Interviewer: The starting design is a 63-residue minibinder: SKMKAYLFNQIKRKHPNFSAKQVIKTMFEAFANSTLEELKELAATPEALEELLEDIKRWKESQ

Its target is a transcriptional repressor from Campylobacterota, possibly a single domain of it: MLAVDQMLRQRNIKVTPQRLALVSELRDKGHLSVEELFYNLKSKFPSISLATIYKNLNAMMENCFIEEVKIPYAKSKYEIAKDLHSHVVCEECGKVCDIDIDLSSVIKCDTISNSGFEVQKSALIISGTCCDCQSKKAKVS

Predicted starting complex, target first:
Amino acid sequence: MLAVDQMLRQRNIKVTPQRLALVSELRDKGHLSVEELFYNLKSKFPSISLATIYKNLNAMMENCFIEEVKIPYAKSKYEIAKDLHSHVVCEECGKVCDIDIDLSSVIKCDTISNSGFEVQKSALIISGTCCDCQSKKAKVS
Amino acid sequence: SKMKAYLFNQIKRKHPNFSAKQVIKTMFEAFANSTLEELKELAATPEALEELLEDIKRWKESQ
Repeated sequence: MLAVDQMLRQRNIKVTPQRLALVSELRDKGHLSVEELFYNLKSKFPSISLATIYKNLNAMMENCFIEEVKIPYAKSKYEIAKDLHSHVVCEECGKVCDIDIDLSSVIKCDTISNSGFEVQKSALIISGTCCDCQSKKAKVS
Repeated sequence: SKMKAYLFNQIKRKHPNFSAKQVIKTMFEAFANSTLEELKELAATPEALEELLEDIKRWKESQ
């Protein structure tokens, strides 16, 4: 497992303090919105701006190091890019978790190909209620 | 400063076998890659920024 500075250098991404901090937060916590990143970093870098966070996320997405997880009707979360995976999202608390569902094993490629559609990208987002939120609902009867 | 301590600890945690010199080197390389605008956002005060810029200058001269 590579350290964050080595991961950035491997992709020819300049190592800066802001990028080290952003990537460290994403590696430690998995999926974070820009607002969550801002809140987490402001205690360490009191003068950091949302513009700086967006700028650095965009630069790292251009290098395919960071990916955006687009959530319908909600703010995007960001993650360090990895092999194909899917997401479950709690509609109550916004928690995002990875799940190991290979879409190629679920989607019948022949059906799509027979329609004449050229697939460029596919993604799976499953919305629901996480175990913690289910427990909180059960206690409020 | 809290920012330098935070960065030092983050680098040390990811490189437990690094000496303090190696951690400091990695940290200052990151500062040296930064624009003035980015450095302004790292420092909490103008006085901290001036100290940071002087530290970077001294580090570069020692390389």

How does the binder sit?

Designer: Its first three helices gather around target Pro17. Helix 1 also reaches target Ala3 and Phe45, helix 2 lies along target Val15 and Thr16, and helix 3 meets the target's Ser47 to Ser49 loop. Every structure and effect described here is computed, not measured.

Interviewer: Binder Phe31, in helix 2, rests against target Pro17. Does F31Y help or hurt?

Designer: Neither, by prediction. Tyrosine keeps the proline contact, and its hydroxyl seems to add nothing. Phenylalanine stays.

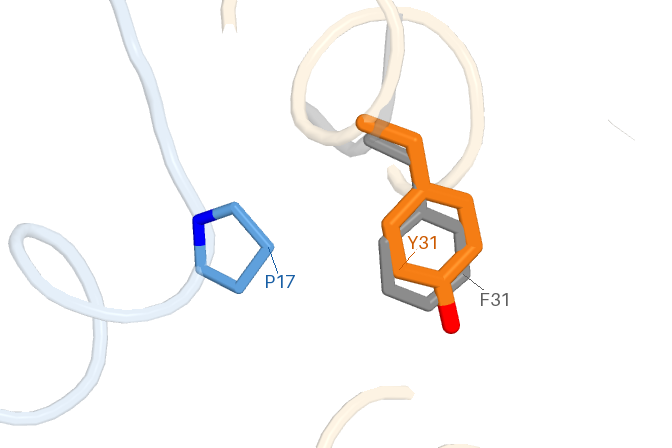
F31Y beside target Pro17, with the old side chain gray, the new one orange and target residues blue. Only one of the repeated predictions is pictured each time, with dashes for its possible hydrogen bonds; the text goes by what most predictions agree on, which may be fewer bonds.

Interviewer: Binder Ala30, in helix 2, nestles against target Val15, Thr16 and Pro17. Would A30I be a gain or a loss?

Designer: A large predicted loss, with no reliable placement of the binder. The helix probably lies too close to this target loop to fit a bulky, branched side chain.

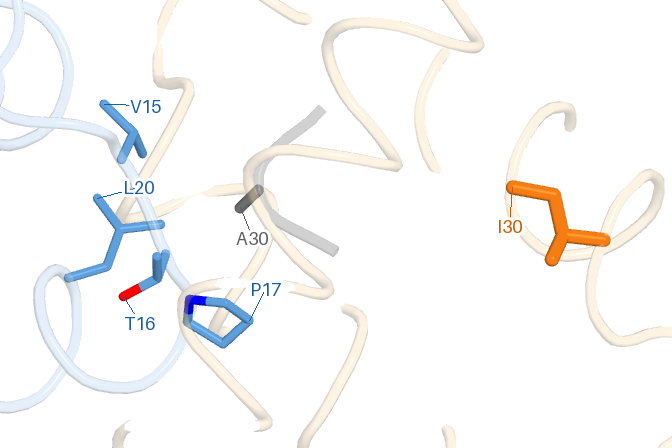
A30I overlaid on the earlier pose, with target Val15, Thr16 and Pro17.

Interviewer: Binder Tyr6, in helix 1, leans on target Lys44 and Phe45. Should Y6F be avoided?

Designer: Not necessarily; it is predicted to be neutral. Phenylalanine touches the same two residues, suggesting that the ring matters more than the hydroxyl. The starting design remains the best design so far.

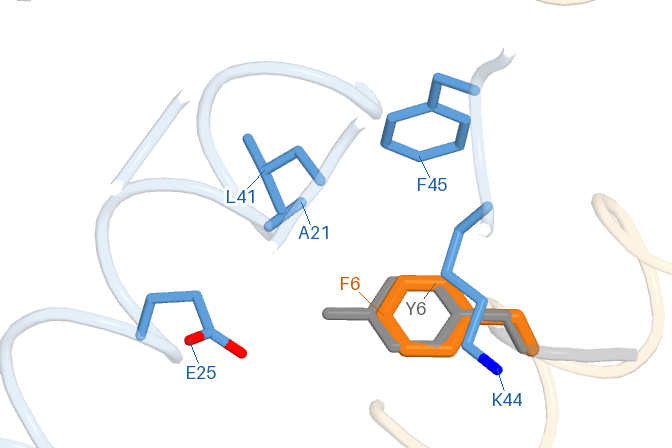
Y6F near target Ala21, Lys44 and Phe45.

Interviewer: Another variant combines Y6W at that site with I24L in helix 2 and D55N in helix 4, two positions without steady target contact. Can it out-bind the best design so far?

Designer: Yes, it is predicted to, and all three mutations carry forward. Binder Trp6 keeps target Lys44 and Phase45 and adds Ala21, while the other two still make no steady contact. The broader ring is a plausible cause, though this variant alone cannot assign credit.

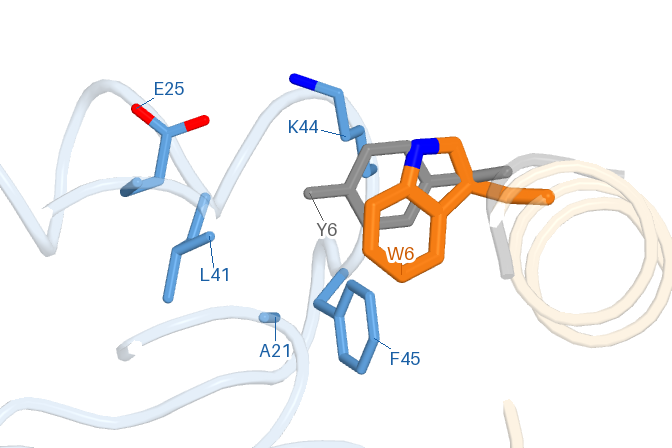
Y6W with target Ala21, Lys44 and Phe45.

Interviewer: Take E29K, A30L and S34N together. Binder Glu29 forms a salt bridge with target Arg9, binder Ala30 faces target Val15 to Pro17, and binder loop residue Ser34 grazes target Thr16 to Gln18. Suppose I claim this variant binds better. Agree or disagree?

Designer: Disagree; predicted binding is far worse, and the pose is uncertain. Lysine could repel the arginine and leucine could crowd the target loop, but the effects cannot be separated.

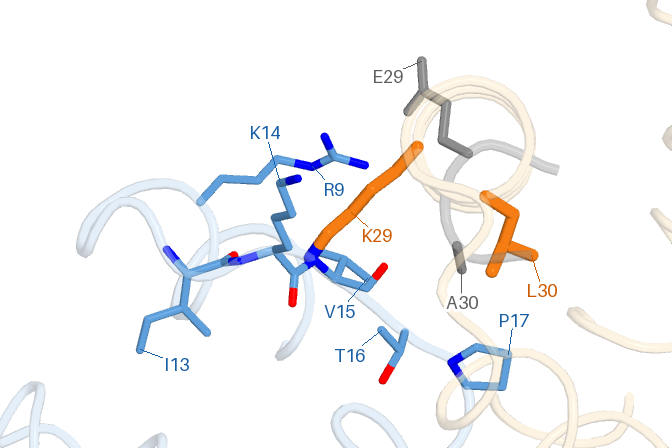
A30L and E29K overlaid on the earlier pose, near target Arg9, Val15, Thr16 and Pro17.

Interviewer: Binder Glu41, in helix 3, touches target Ser47 and Ile48 and hydrogen-bonds to target Ser49 and Thr52. Is binding impaired by E41Q?

Designer: Yes, severely, in the prediction. Glutamine keeps most contacts but loses a bond to the backbone of target Ser49. That small change hardly explains so large a drop. Since the two side chains have similar shapes, the negative charge may be what suits this polar site.

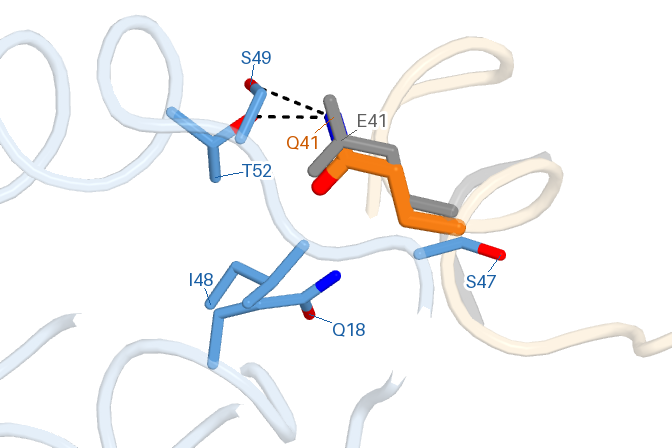
E41Q among target Gln18, Ser47, Ile48, Ser49 and Thr52.

Interviewer: Binder Trp6 covers target Ala21, Lys44 and Phase45; binder Lys14 touches target Ala3 near Arg27; and binder Leu42 meets target Pro17, Gln18 and Phase45. Does combining W6L, K14V and L42W help or hurt?

Designer: It hurts predicted binding. On the target, the leucine keeps only Lys44, the valine keeps Ala3, and the new tryptophan keeps Pro17 and Phase45. Binder Gln10 gains contact with target Leu20 and Ala21, but binder Glu38 stops packing against target Gln18. Lost packing may be responsible, though no single mutation can be blamed.

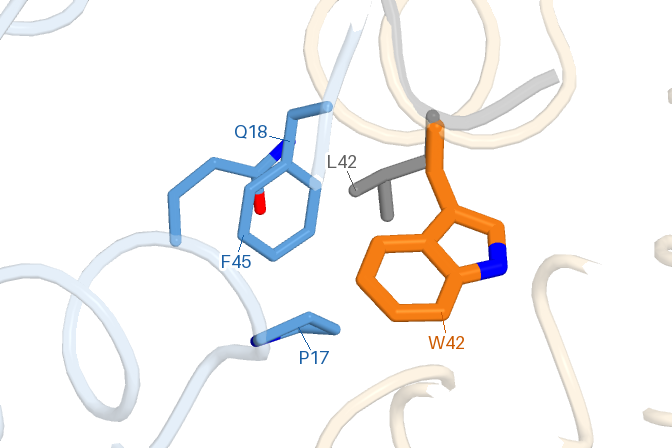
L42W beside target Pro17, Gln18 and Phase45.

Interviewer: Binder Asn33, in helix 2, touches target Lys14 and hydrogen-bonds to the backbone of target Val15. Is N33Q a gain or a loss?

Designer: A heavy computed loss, leaving no trustworthy pose. Glutamine offers the same amide one carbon farther out. A backbone partner has little freedom to move, so the extra length probably spoils the bond.

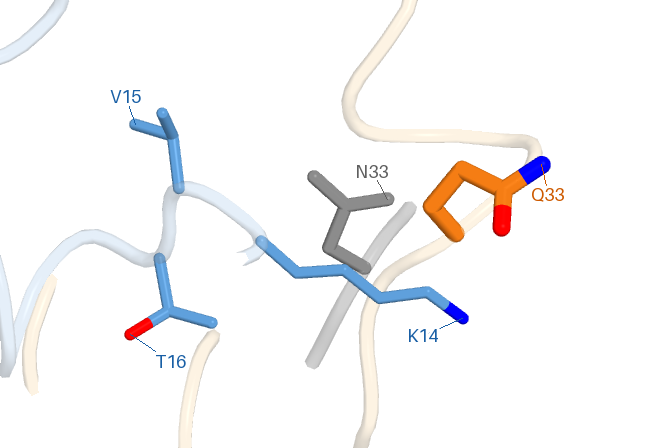
N33Q overlaid on the earlier pose, with target Lys14, Val15 and Thr16.

Interviewer: Binder Leu7, in helix 1, contacts target Pro17. Should L7I be avoided?

Designer: Yes, predicted binding drops. Isoleucine touches both target Pro17 and Phase45, so the contacts don't explain it. Branching next to the backbone may suit this helix less well.

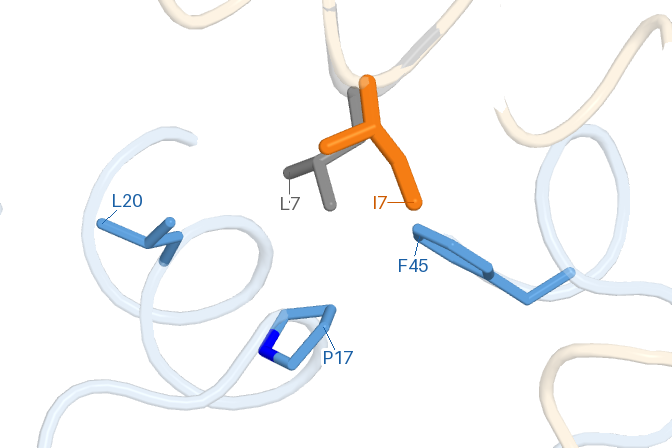
L7I near target Pro17, Leu20 and Phase45.

Interviewer: E41V replaces the binder glutamate bonded to target Ser49 and Thr52. Can that variant beat the best design so far?

Designer: No, it is expected to fall far short, and its placement is unresolved. Valine is short and nonpolar, so it presumably leaves those hydroxyl groups without their partner.

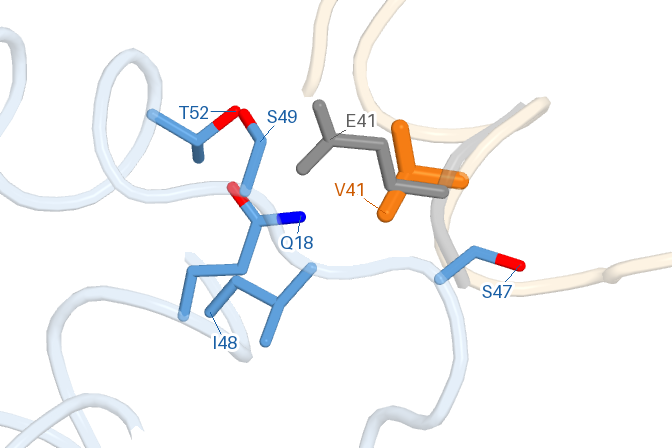
E41V with target Gln18, Ser47, Ser49 and Thr52.

Interviewer: W6F changes the binder ring lying against target Ala21, Lys44 and Phase45. Say I call this the better binder. Do you agree?

Designer: I disagree; it is modelled to bind worse. Phenylalanine loses target Ala21 while keeping the other two. Because binder Leu24 and Asn55 are unchanged, this comparison isolates a benefit of tryptophan, probably its wider reach.

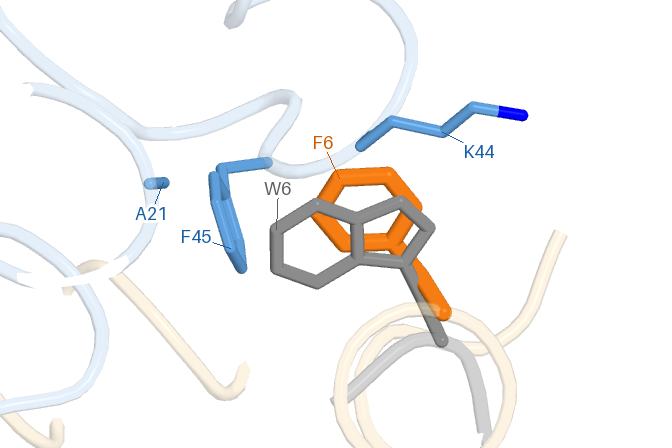
W6F beside target Ala21, Lys44 and Phase45.

Interviewer: Back to binder Leu7, against target Pro17. Does L7P impair binding?

Designer: Yes, the predicted damage is large, and no dependable pose emerges. Proline lacks the backbone hydrogen that a helix needs, so it likely distorts helix 1 as well as removing the leucine's packing.

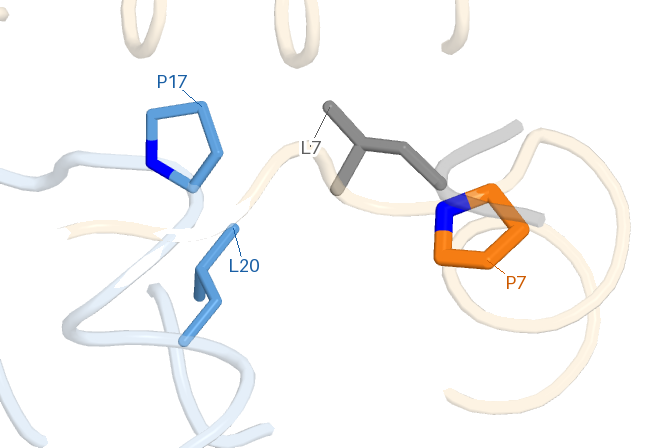
L7P overlaid on the earlier pose, near target Pro17 and Leu20.

Interviewer: Binder Asn33 bonds to target Val15, binder Ser34 skims target Thr16 to Gln18, and binder Leu42 sits against target Pro17, Gln18 and Phase45. Do N33Q, S34A and L42M together help or hurt?

Designer: They hurt badly in the prediction, and the binder cannot be placed reliably. N33Q does that alone, so this says little about the other two mutations.

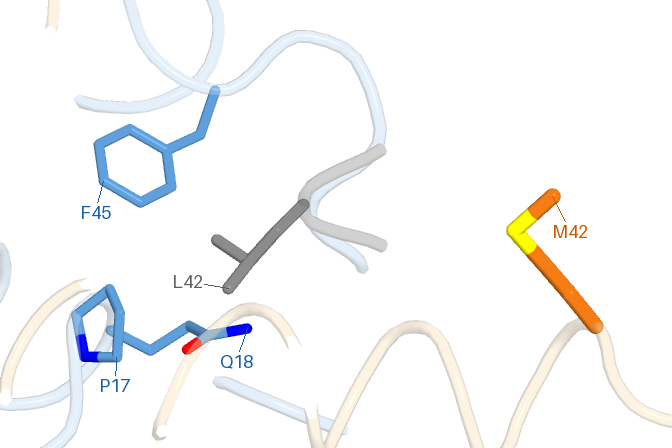
L42M overlaid on the earlier pose, with target Pro17, Gln18 and Phase45.

Interviewer: Binder Ala43, in the loop after helix 3, has no consistent target contact. Would A43V bring a gain or a loss?

Designer: A predicted gain, and it carries forward. The valine's backbone hydrogen-bonds to target Ser47. Binder Trp6 adds target Leu41, and the backbone of binder Asn33 bonds to target Lys14. Binder Glu41 trades its bonds to target Ser49 for one to target Gln18, against which binder Glu38 no longer packs. Valine may therefore work indirectly, by adjusting how this region settles.

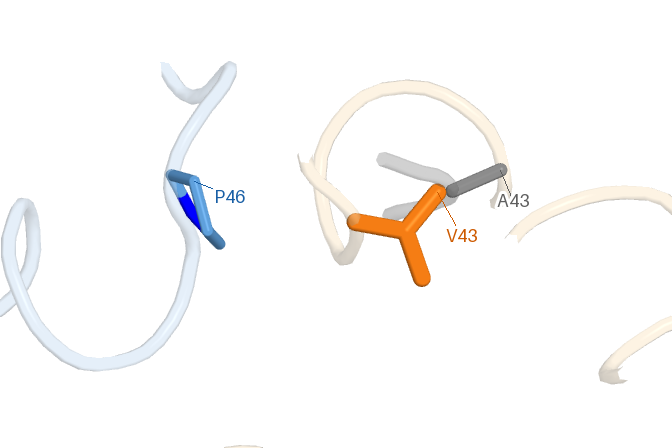
A43V near target Pro46.

Interviewer: Binder Glu41 now bonds to target Gln18 and Thr52, and backbone to backbone with target Ser47 and Ile48. Is E41I one to avoid?

Designer: Yes, computed binding falls steeply, with no convincing pose. Isoleucine's side chain cannot form hydrogen bonds. Taken with glutamine and valine, it suggests that this site prefers a carboxylate.

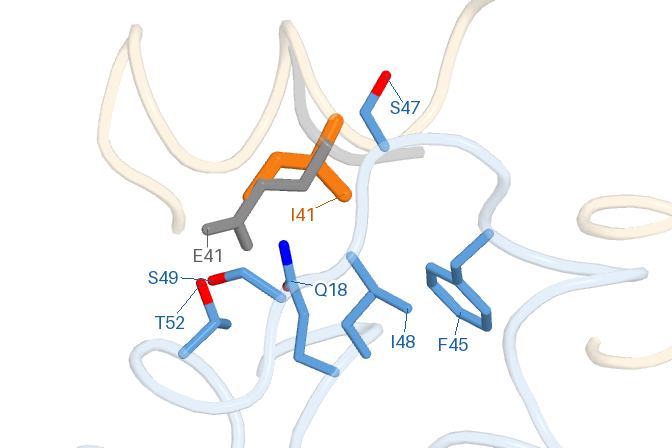
E41I among target Gln18, Ser47, Ile48 and Thr52.

Interviewer: Consider W6F, A20P and A30L. Binder Trp6 touches target Ala21, Leu41, Lys44 and Phase45; binder Ala20, in helix 2, has no steady partner; and binder Ala30 meets target Val15 to Pro17. Can this variant out-bind the best design so far?

Designer: No, it is predicted to fall well behind, without a clear pose. W6F already costs something alone, and proline may disturb helix 2. Every variant that enlarges binder Ala30 fares very poorly, which fits crowding, although leucine there is never isolated.

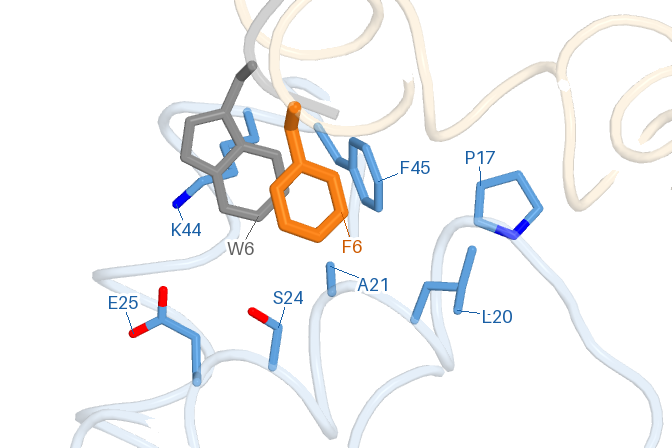
W6F near target Ala21, Lys44 and Phase45.

Interviewer: Now L7A, R13P and E29K. Binder Leu7 touches target Pro17 and Leu20, while binder Arg13 and Glu29 form salt bridges with target Asp28 and Arg9, respectively. The claim is that binding improves. Agree or disagree?

Designer: Disagree; it is expected to be much weaker, and the arrangement is uncertain. Reduced packing, a proline within helix 1 and disrupted salt bridges could each contribute.

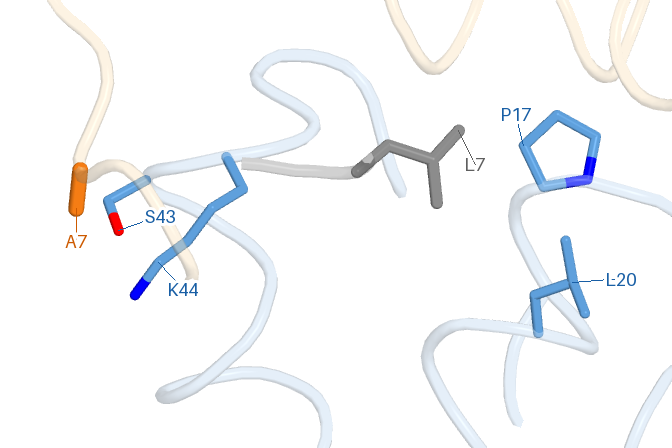
L7A overlaid on the earlier pose, near target Pro17 and Leu20.

Interviewer: Binder Lys14, in helix 1, touches target Ala3 and Val4, pairs with target Asp28 and lies near target Arg27. Is binding impaired by K14E?

Designer: Not at all; predicted binding is enhanced, and the mutation is kept. Glutamate retains the packing, bonds to the backbone of target Val4 and forms a salt bridge with target Arg27. Binder Gln10 also bonds to target Ser24. Turning repulsion into attraction seems to outweigh the costs: binder Arg13 now sits near target Arg27, the lysine's salt bridge is gone, and binder Trp6 and Thr26 lose target Leu41 and Asp5, respectively.

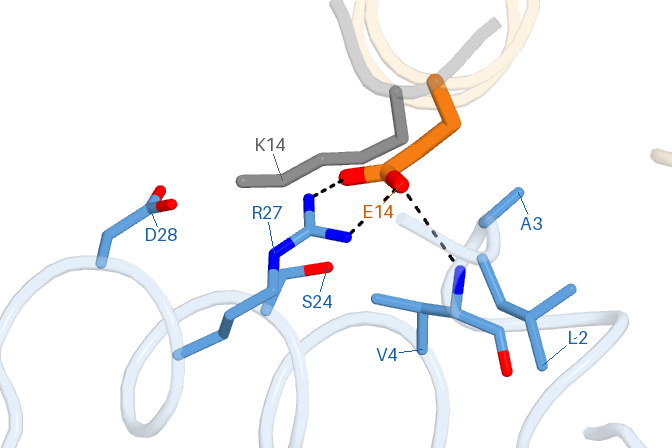
K14E with target Ala3, Val4, Arg27 and Asp28.

Interviewer: E14V replaces that binder glutamate, which engages target Ala3, Val4 and Arg27. Does it help or hurt?

Designer: It hurts, according to the prediction. Valine touches only target Ala3, and binder Gln10 loses its bond to target Ser24. Glutamate thus appears to contribute through its own polar contacts, beyond simply removing a positive charge.

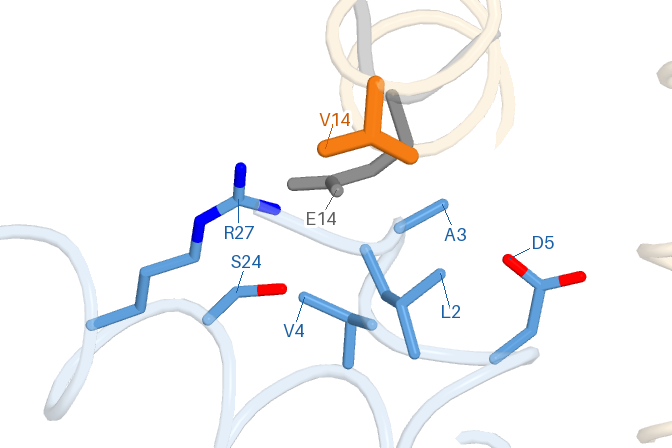
E14V beside target Ala3, Val4, Ser24 and Arg27.

Interviewer: Which design comes out best overall?

Designer: The one carrying Y6W, K14E, I24L, A43V and D55N. Its modelled interface is confident, and it is predicted to bind far better than the start. Its sequence is: SKMKAWLFNQIKREHPNFSAKQVLKTMFEAFANSTLEELKELVATPEALEELLENIKRWKESQ

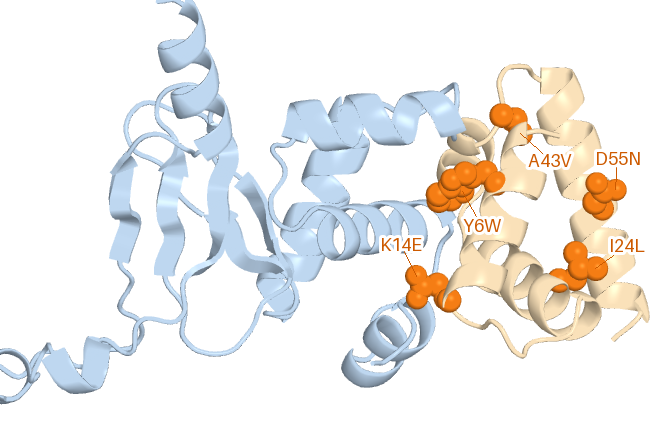
The final complex, with the target pale blue, the binder pale orange and side chains that differ from the start as orange spheres.

Interviewer: What does this target want from a binder?

Designer: The predictions favor a nonpolar surface over target Pro17 and Phase45, supplied by binder Met3, Trp6, Leu7, Phe31 and Leu42. On the binder, position 6 does best with tryptophan, position 7 prefers leucine to isoleucine, and position 31 accepts phenylalanine or tyrosine. Along the target's Val15 loop, fit appears tight, favoring the binder's small Ala30 and the short amide of its Asn33.

They also favor two binder glutamates: Glu41 facing target Gln18 and Thr52, and Glu14 facing target Arg27 and the Val4 backbone. Valine is preferred to alanine at binder position 43, beside the target's Ser47 loop, whereas binder Leu24 and Asn55 have no demonstrated benefit of their own.

In the binder, the predictions argue against bulk at position 30, a longer amide at 33, uncharged replacements for either of those glutamates, and proline within the helices that meet the target.